The target was a DUF306 domain-containing protein from Sphingobacteriaceae, and the binder was a nanobody.

Target sequence: MKAFRIIILSLLFFSGCRAFNESADQPELADVQWQLLAMNQKPADLGNKAFIRFNDKDRKIAGKAACNSIFADYELTGNKLSFADIGSTKMYCEGLMDQENQIITNLEKTRRFEIKYGLLYLYGSDDLLLTFKKVNTDK

Starting nanobody, the first parent: QVQLQESGGGLVQAGGSLRLSCKASGISLSKLLVTWYRQAPGKERELVALIFNNGEAYTVDSVKGRFTISRDNVQNTVYLEMNNLKPEDTAVYYCNALDPRSPDDYWGQGTQVTVSS

Computed backbone of the complex, before any changes:
Amino acid sequence: MKAFRIIILSLLFFSGCRAFNESADQPELADVQWQLLAMNQKPADLGNKAFIRFNDKDRKIAGKAACNSIFADYELTGNKLSFADIGSTKMYCEGLMDQENQIITNLEKTRRFEIKYGLLYLYGSDDLLLTFKKVNTDK
Amino acid sequence: QVQLQESGGGLVQAGGSLRLSCKASGISLSKLLVTWYRQAPGKERELVALIFNNGEAYTVDSVKGRFTISRDNVQNTVYLEMNNLKPEDTAVYYCNALDPRSPDDYWGQGTQVTVSS
Repeated sequence: MKAFRIIILSLLFFSGCRAFNESADQPELADVQWQLLAMNQKPADLGNKAFIRFNDKDRKIAGKAACNSIFADYELTGNKLSFADIGSTKMYCEGLMDQENQIITNLEKTRRFEIKYGLLYLYGSDDLLLTFKKVNTDK
Repeated sequence: QVQLQESGGGLVQAGGSLRLSCKASGISLSKLLVTWYRQAPGKERELVALIFNNGEAYTVDSVKGRFTISRDNVQNTVYLEMNNLKPEDTAVYYCNALDPRSPDDYWGQGTQVTVSS
């Protein structure tokens, strides 16, 4: 009786580990540097000056919005995505402030996302707002 | 029924050129975001270039200056002009069309490009 119950318990324990071989795919949103390609379907040409990273442990983003560093809280449910408490440093960079304001405004308007083979699309209610590409962040 | 048909692939010597076409039927490409991807054997599908519905375009750094994406809304076709081809450009090339207002997208079946040394 006791030995049989121990064997059953061991099988359940082992079965749990095998069934949960949970190197399962994580959402590709977090722990990736997303470099901005376009705003409102217009290429931004900002290179490394515009990017975001998502941290899924604290539900925050950090990055750069042309001139200033940016940070925000985010909420994520399925493909619904929104940003709150968007903040930035307050430097002035001649020629970049309009693009920075556009990035921040589009983050404020974001309501959902899609990921397609290294592209991140952020949408408002009806519009494609921002397009990012995945870049290598290990260096 | 919406269909995307890639064509223009083939075997070419290194340094050569090809022009790929992505022709749509059943939907107008004029309001869609169109993307070229490629997939080499044993590798993941990767971005090559995209063109927005306003004609603005982006190409990845590895093909910048060699590949040009363009749109002909009268022919309902998007092109990928590939110049100075290298063996590392060998892949199946896929077009994707995405409605920027919807999660729906469409894929072609791909066209093979093989660049020999």

Structures and binding changes alike came from a structure prediction model and its scoring of the interface, not from laboratory measurement. Residues are numbered sequentially along each chain.

## Trial 1: F52->W + A57->L + D105->R

It is F52->W + A57->L + D105->R whose consequences for binding are reported here: predicted binding worsened greatly, and the parent was kept. In the parent, F52 in CDR2 lay against the target's A38, Q41 and P43, A57 made only slight contact with P43, and D105 in CDR3 formed a salt bridge with the target's K116. The model placed none of the three new side chains reliably. R105 would have set a positive charge near K116, a likely source of repulsion, but the three effects cannot be separated.

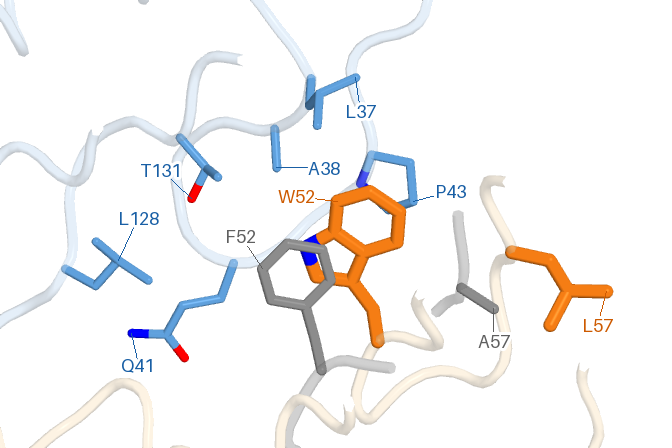
Close-up of F52->W and A57->L, with the old side chains in gray, the new ones in orange and the target's residues, including A38, Q41 and P43, in blue. In every panel, a dashed line is a polar contact in that particular model; the text counts only contacts that most of the models share.

## Trial 2: L50->Y

The L50->Y mutation was predicted to compromise affinity for the target severely, and the parent stayed in place. L50, in CDR2, had rested against the target's L119, one aliphatic side chain against another. Y50 had no dependable modelled position. A plausible reason is size: tyrosine is much bulkier than leucine and also brings a polar hydroxyl to a greasy contact.

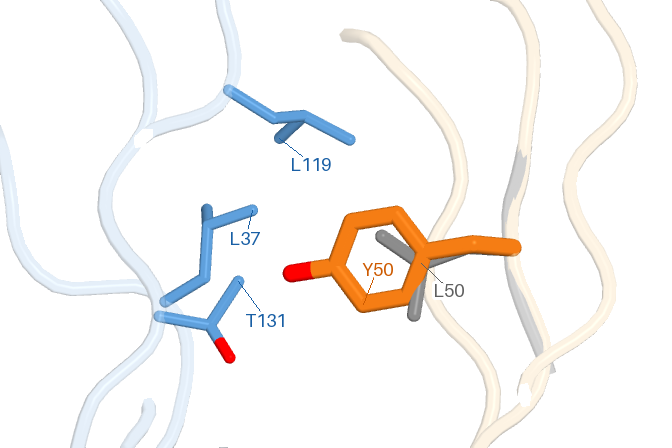
Close-up of L50->Y, with the variant laid onto the parent's pose, near the target's L37, L119 and T131.

## Trial 3: N53->P

The predicted effect of N53->P on binding was neutral, and the change was not carried forward. N53 sits in CDR2, where it only grazed the target's Q41. P53 did the same. With so little contact at stake on either side of the change, a near-unchanged prediction is unsurprising.

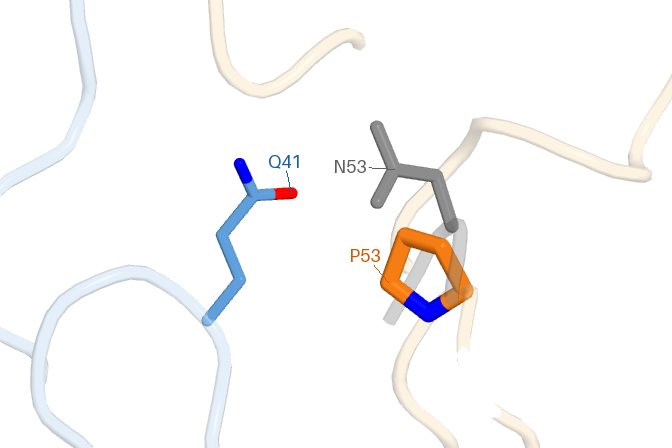
Close-up of N53->P beside the target's Q41.

## Trial 4: F52->G + N54->Y + L98->F

F52->G + N54->Y + L98->F left the candidate a far weaker binder by prediction, so the parent was retained. F52 had covered the target's A38, Q41 and P43; its CDR2 neighbor N54 had used its side chain to hydrogen-bond the backbone of Q41; and L98 in CDR3 had sat against the target's Y121. None of the replacements was placed with confidence. Glycine has no side chain with which to replace the phenylalanine's nonpolar surface, which probably contributed, although the trial does not isolate any one change.

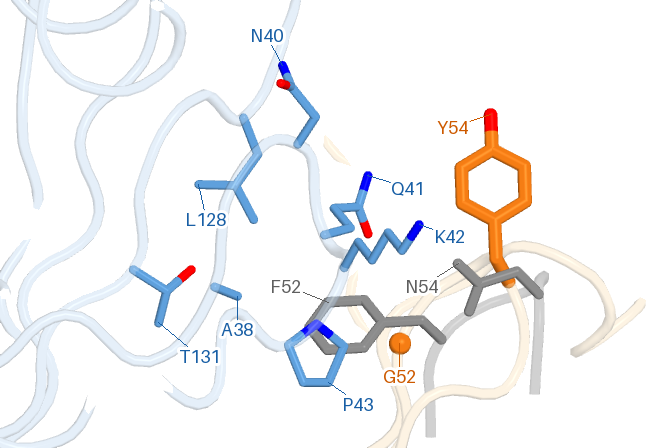
Close-up of F52->G and N54->Y near the target's A38, Q41 and P43.

## Trial 5: L33->Q + N53->Q + Y58->Q

It is L33->Q + N53->Q + Y58->Q whose consequences for binding are reported here: binding was predicted to worsen, and the parent was kept. L33, in CDR1, had packed against the target's Y121, whereas Q33 made only slight contacts with Y121, L128 and T131. In CDR2, Y58 had lain against the target's L37 and K133 and hydrogen-bonded K133; Q58 kept only L37. Residue 53 still just grazed Q41, and the unchanged F52 lost its contact with Q41. Swapping nonpolar and aromatic surface for polar amides may explain the loss, with the shares unknown.

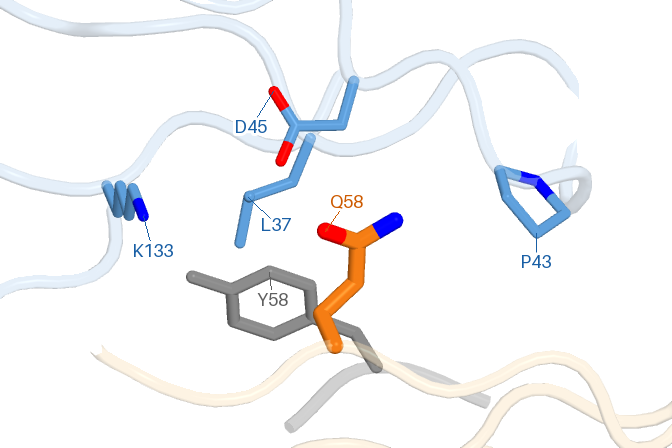
Close-up of Y58->Q near the target's L37, P43 and K133.

## Trial 6: P103->G

The P103->G mutation was predicted to boost affinity for the target, and this candidate became the new parent. P103, in CDR3, had brushed the target's R112, E114 and K116; G103 brushed E114 and Y123. Elsewhere, Y37 lost a side-chain hydrogen bond to the backbone of K116, and Y58 lost its packing against K133. The contacts therefore do not explain the gain. Glycine's greater backbone freedom may have let the loop settle better, but that is only an inference.

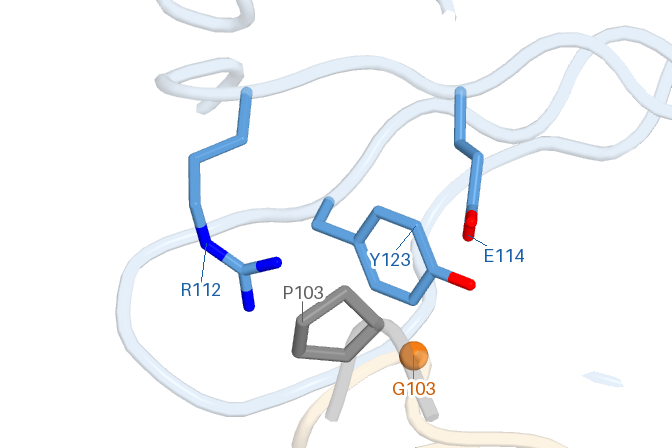
Close-up of P103->G near the target's R112, E114 and Y123.

## Trial 7: Y58->F + P100->N + D105->H

The predicted effect of Y58->F + P100->N + D105->H on binding was strongly negative, and the parent was unchanged. F58 kept the contact with the target's L37 and added P43, but lost the tyrosine's hydrogen bond to K133. In CDR3, P100 had packed against Q41 and L128 and shared a backbone-to-backbone hydrogen bond with L128; N100 lost that bond and made only light contacts. H105 gave up the salt bridge with K116 for a hydrogen bond to E114. N53 gained a hydrogen bond to Q41. The loss of charge pairing at K116 is one likely factor among several.

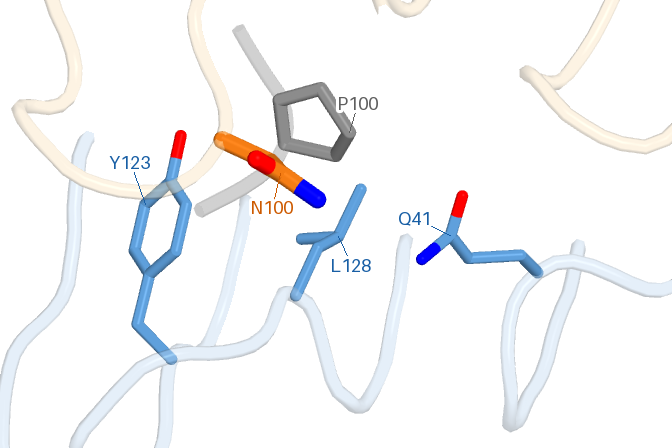
Close-up of P100->N near the target's Q41, Y123 and L128.

## Trial 8: E56->Q

E56->Q left the candidate a predicted binder about as good as the parent, which was retained. Both E56 and Q56, in CDR2, rested against the target's P43. N53 gained a hydrogen bond to Q41, and Y58 regained its packing against K133, without a clear benefit. The negative charge of E56 had no modelled partner on the target, which may be why removing it mattered little.

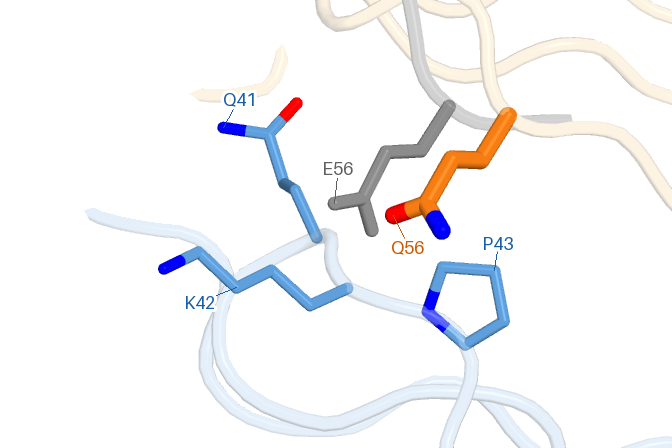
Close-up of E56->Q near the target's Q41, K42 and P43.

## Trial 9: R101->H

It is R101->H whose consequences for binding are reported here: predicted binding held, and the parent was not replaced. R101, in CDR3, met the target through a hydrogen bond from its own backbone to R112. H101 preserved this and added a side-chain hydrogen bond to the backbone of D126, while Y58 again packed against K133. Retention of the backbone link may account for the tolerance; the added contacts brought no clear predicted gain.

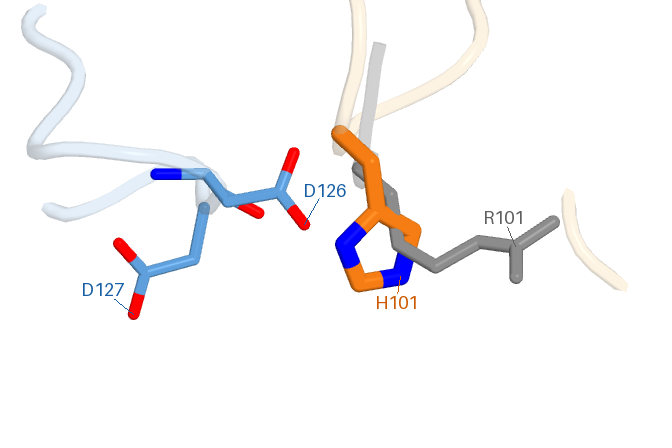
Close-up of R101->H near the target's D126 and D127.

## Trial 10: P100->T

The P100->T mutation was predicted to boost affinity for the target, and the candidate became the parent, carrying T100 together with G103. T100 made the same contacts as P100: packing against the target's Q41 and L128, and a backbone-to-backbone hydrogen bond with L128. The only listed gain was next door, where R101 now lay against D126. The contacts at position 100 itself do not explain the improvement.

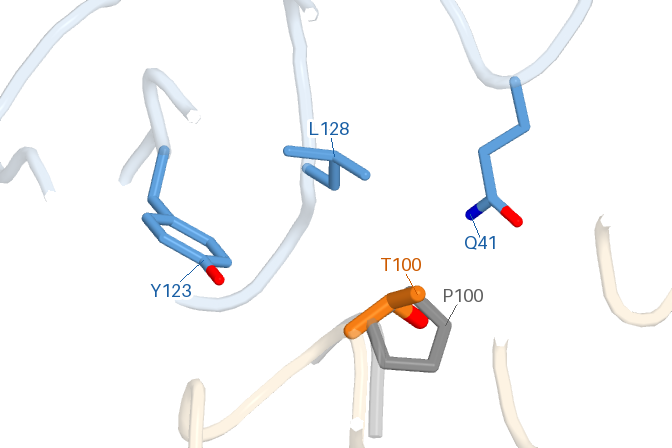
Close-up of P100->T near the target's Q41, Y123 and L128.

## Trial 11: N53->P + E56->N + T100->I

The predicted effect of N53->P + E56->N + T100->I on binding was positive, and all three changes passed into the new parent. P53 now packed against the target's Q41 instead of grazing it. N56 kept the contact with P43 and added a side-chain hydrogen bond to the backbone of Q41. I100 retained the contacts of T100, including the backbone pairing with L128. The unchanged N54 gained packing against Q41 and a hydrogen bond from its own backbone. The denser contact around Q41 probably helped, but the trial does not show which change mattered most.

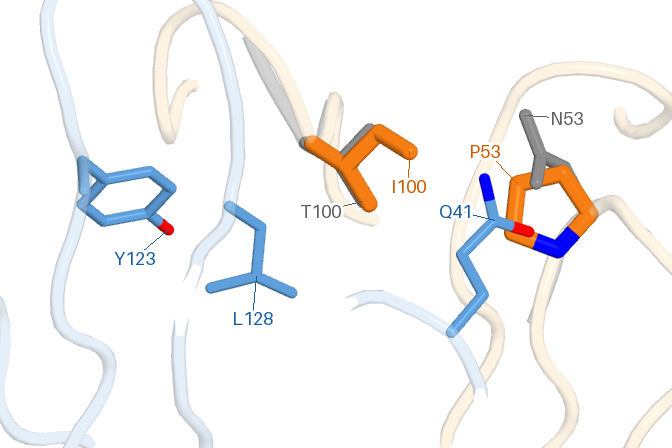
Close-up of T100->I and N53->P near the target's Q41, Y123 and L128.

## Trial 12: D99->N + S102->T + G103->R

D99->N + S102->T + G103->R left the candidate a weaker binder by prediction, and the parent was kept. All three positions are in CDR3. Residue 99 had no steady target contact before or after. S102 had hydrogen-bonded the target's R112 through its backbone, and T102 did not. R103 gained packing against R112, E114 and Y123, yet placed its positive charge close to that of R112, a probable cost. R101 also lost its backbone bond to R112, and N54 lost its backbone bond to, and packing against, Q41.

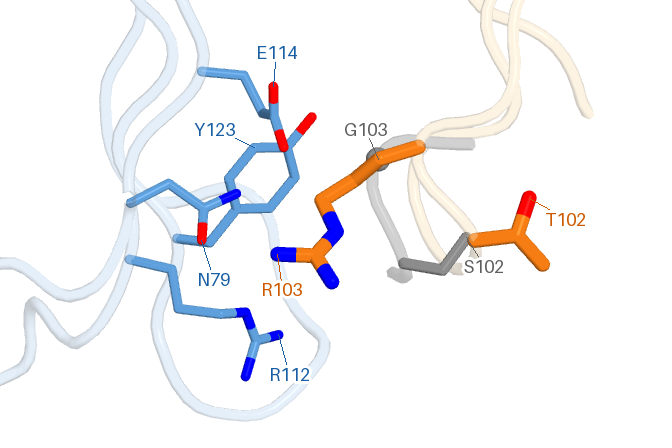
Close-up of G103->R and S102->T near the target's R112, E114 and Y123.

## Trial 13: R101->N

It is R101->N whose consequences for binding are reported here: binding was predicted to hold, and the parent remained. In this parent, R101 packed against the target's D126 and formed a salt bridge with it, besides its backbone hydrogen bond to R112. N101 kept only the backbone bond. The salt bridge therefore seems to have added little to the prediction.

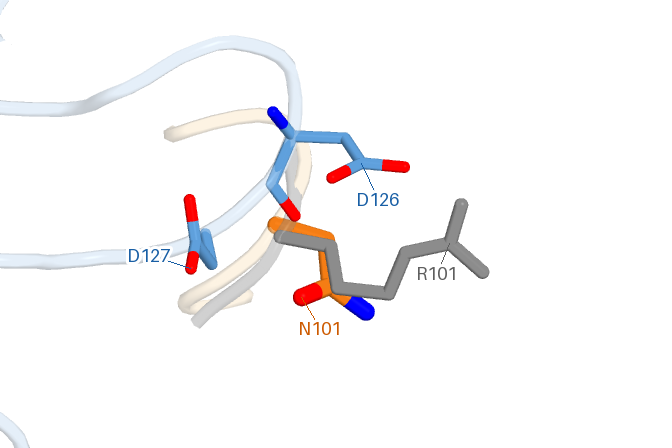
Close-up of R101->N near the target's D126 and D127.

## Trial 14: N56->T

The N56->T mutation was predicted to compromise affinity for the target severely, so the parent was retained. T56 itself kept both the side-chain hydrogen bond to the backbone of Q41 and the contact with P43. The losses fell on its CDR2 neighbors: L50 no longer packed against the target's L37, F52 lost P43, and N54 lost its backbone bond to Q41. Threonine's different shape may have disturbed the loop, though its own contacts do not show why.

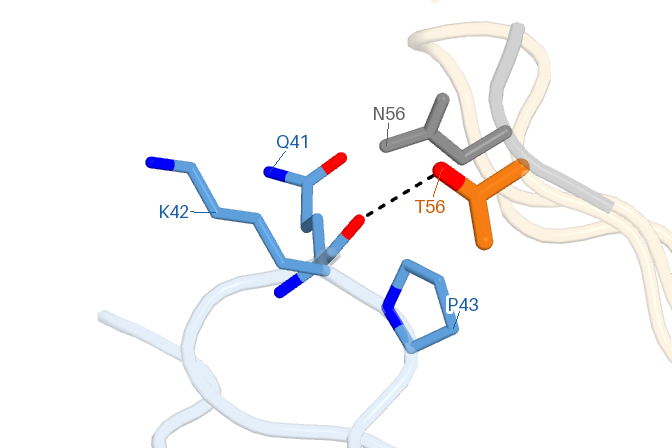
Close-up of N56->T near the target's Q41, K42 and P43.

## Trial 15: N54->D

The predicted effect of N54->D on binding was negative, and the parent stayed. N54 had made two hydrogen bonds to the target's Q41, one from its backbone and one from its side chain to the backbone of Q41, as well as packing against it. D54 lost only the side-chain bond. Y37 gained one to the backbone of K116, which evidently did not compensate. A charged carboxylate appears to suit this spot less well than a neutral amide.

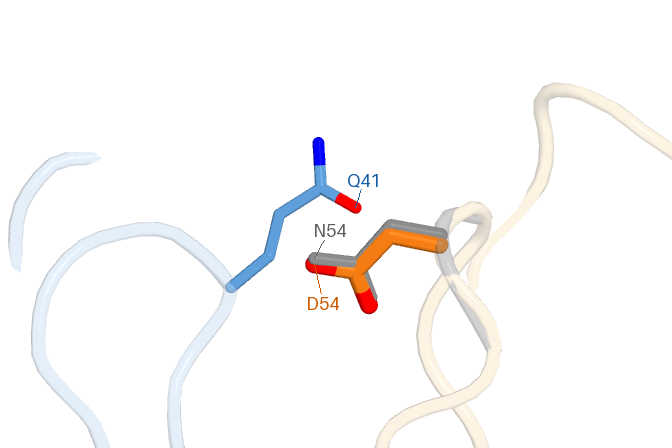
Close-up of N54->D beside the target's Q41.

## Trial 16: R101->K

R101->K left the candidate an equally good binder, as far as the prediction could tell, and the parent was kept. K101 preserved the backbone hydrogen bond to the target's R112 and the packing against D126, but not the salt bridge with D126. Y37 gained a side-chain hydrogen bond to the backbone of K116. As the positive charge was conserved, a small effect is reasonable.

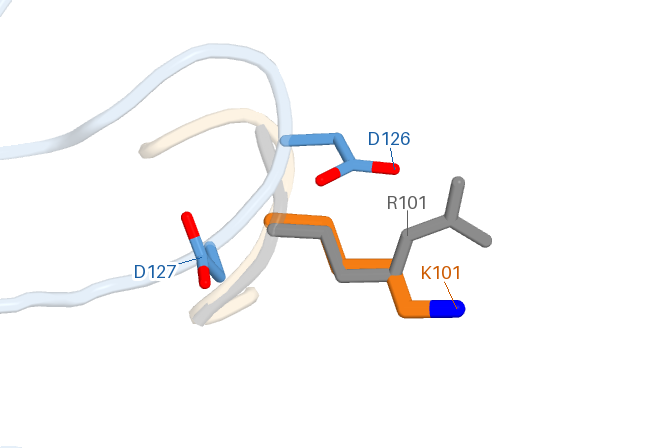
Close-up of R101->K near the target's D126 and D127.

## Trial 17: N56->D

It is N56->D whose consequences for binding are reported here: binding was predicted to worsen, and the parent was not replaced. D56 still rested against the target's P43 but lost the side-chain hydrogen bond to the backbone of Q41. N54 lost its own side-chain bond to the same backbone. Replacing a neutral amide with a negative charge probably disfavored this polar contact.

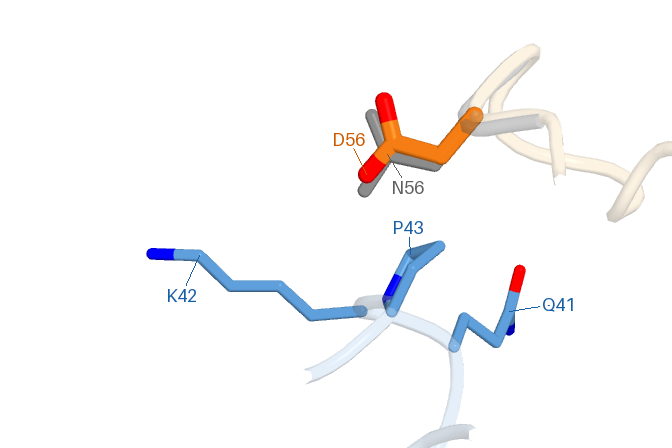
Close-up of N56->D near the target's Q41, K42 and P43.

## Best design and what the target favors

The best design was the candidate from Trial 11, which differed from the start by N53->P, E56->N, P100->I and P103->G. It was predicted to bind far better than the starting nanobody.

Final nanobody: QVQLQESGGGLVQAGGSLRLSCKASGISLSKLLVTWYRQAPGKERELVALIFPNGNAYTVDSVKGRFTISRDNVQNTVYLEMNNLKPEDTAVYYCNALDIRSGDDYWGQGTQVTVSS

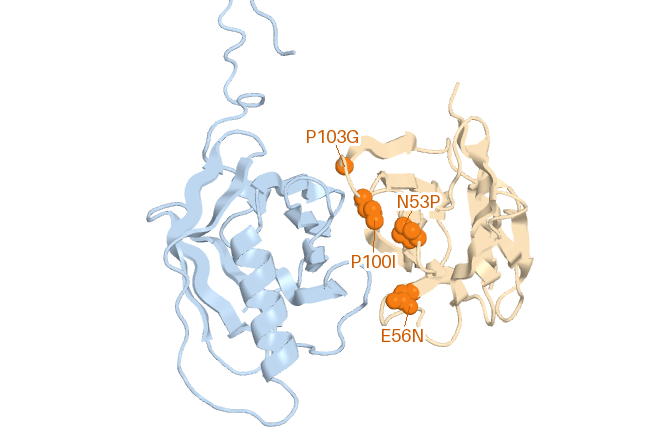
The whole final complex, with the target in pale blue, the binder in pale orange and the side chains that differ from the start as orange spheres.

The predictions favor a CDR2 that pairs nonpolar contacts with neutral amides. L50 is best left as a compact aliphatic residue facing the target's L37 and L119, since tyrosine there was costly. F52 covers A38, Q41 and P43, and its replacements failed only in combinations, so the case for keeping it is suggestive. N54 and N56 reach the backbone of Q41; aspartate was unfavorable at both, and threonine at 56 was worse still. Proline at 53 was neutral alone and accompanied a gain in combination.

In CDR3, position 100 should pack against Q41 and L128 while preserving the backbone pairing with L128. Threonine improved on proline there, and isoleucine was part of a further gain. Position 101 tolerated histidine, asparagine and lysine, all of which kept the backbone bond to R112. Glycine suited position 103, while arginine there belonged to a losing combination. An acid at 105 can pair with K116; arginine and histidine appeared only in losing combinations.

Y58, L33 and L98 offer aromatic or aliphatic surface to L37 and Y121, and their changes also failed only in company. The framework residues Y37, R45, L47 and W107, which contact Y117 and L119, were never varied. The main things to avoid are bulk at 50, negative charge at 54 or 56 and, more tentatively, added positive charge near K116 or R112.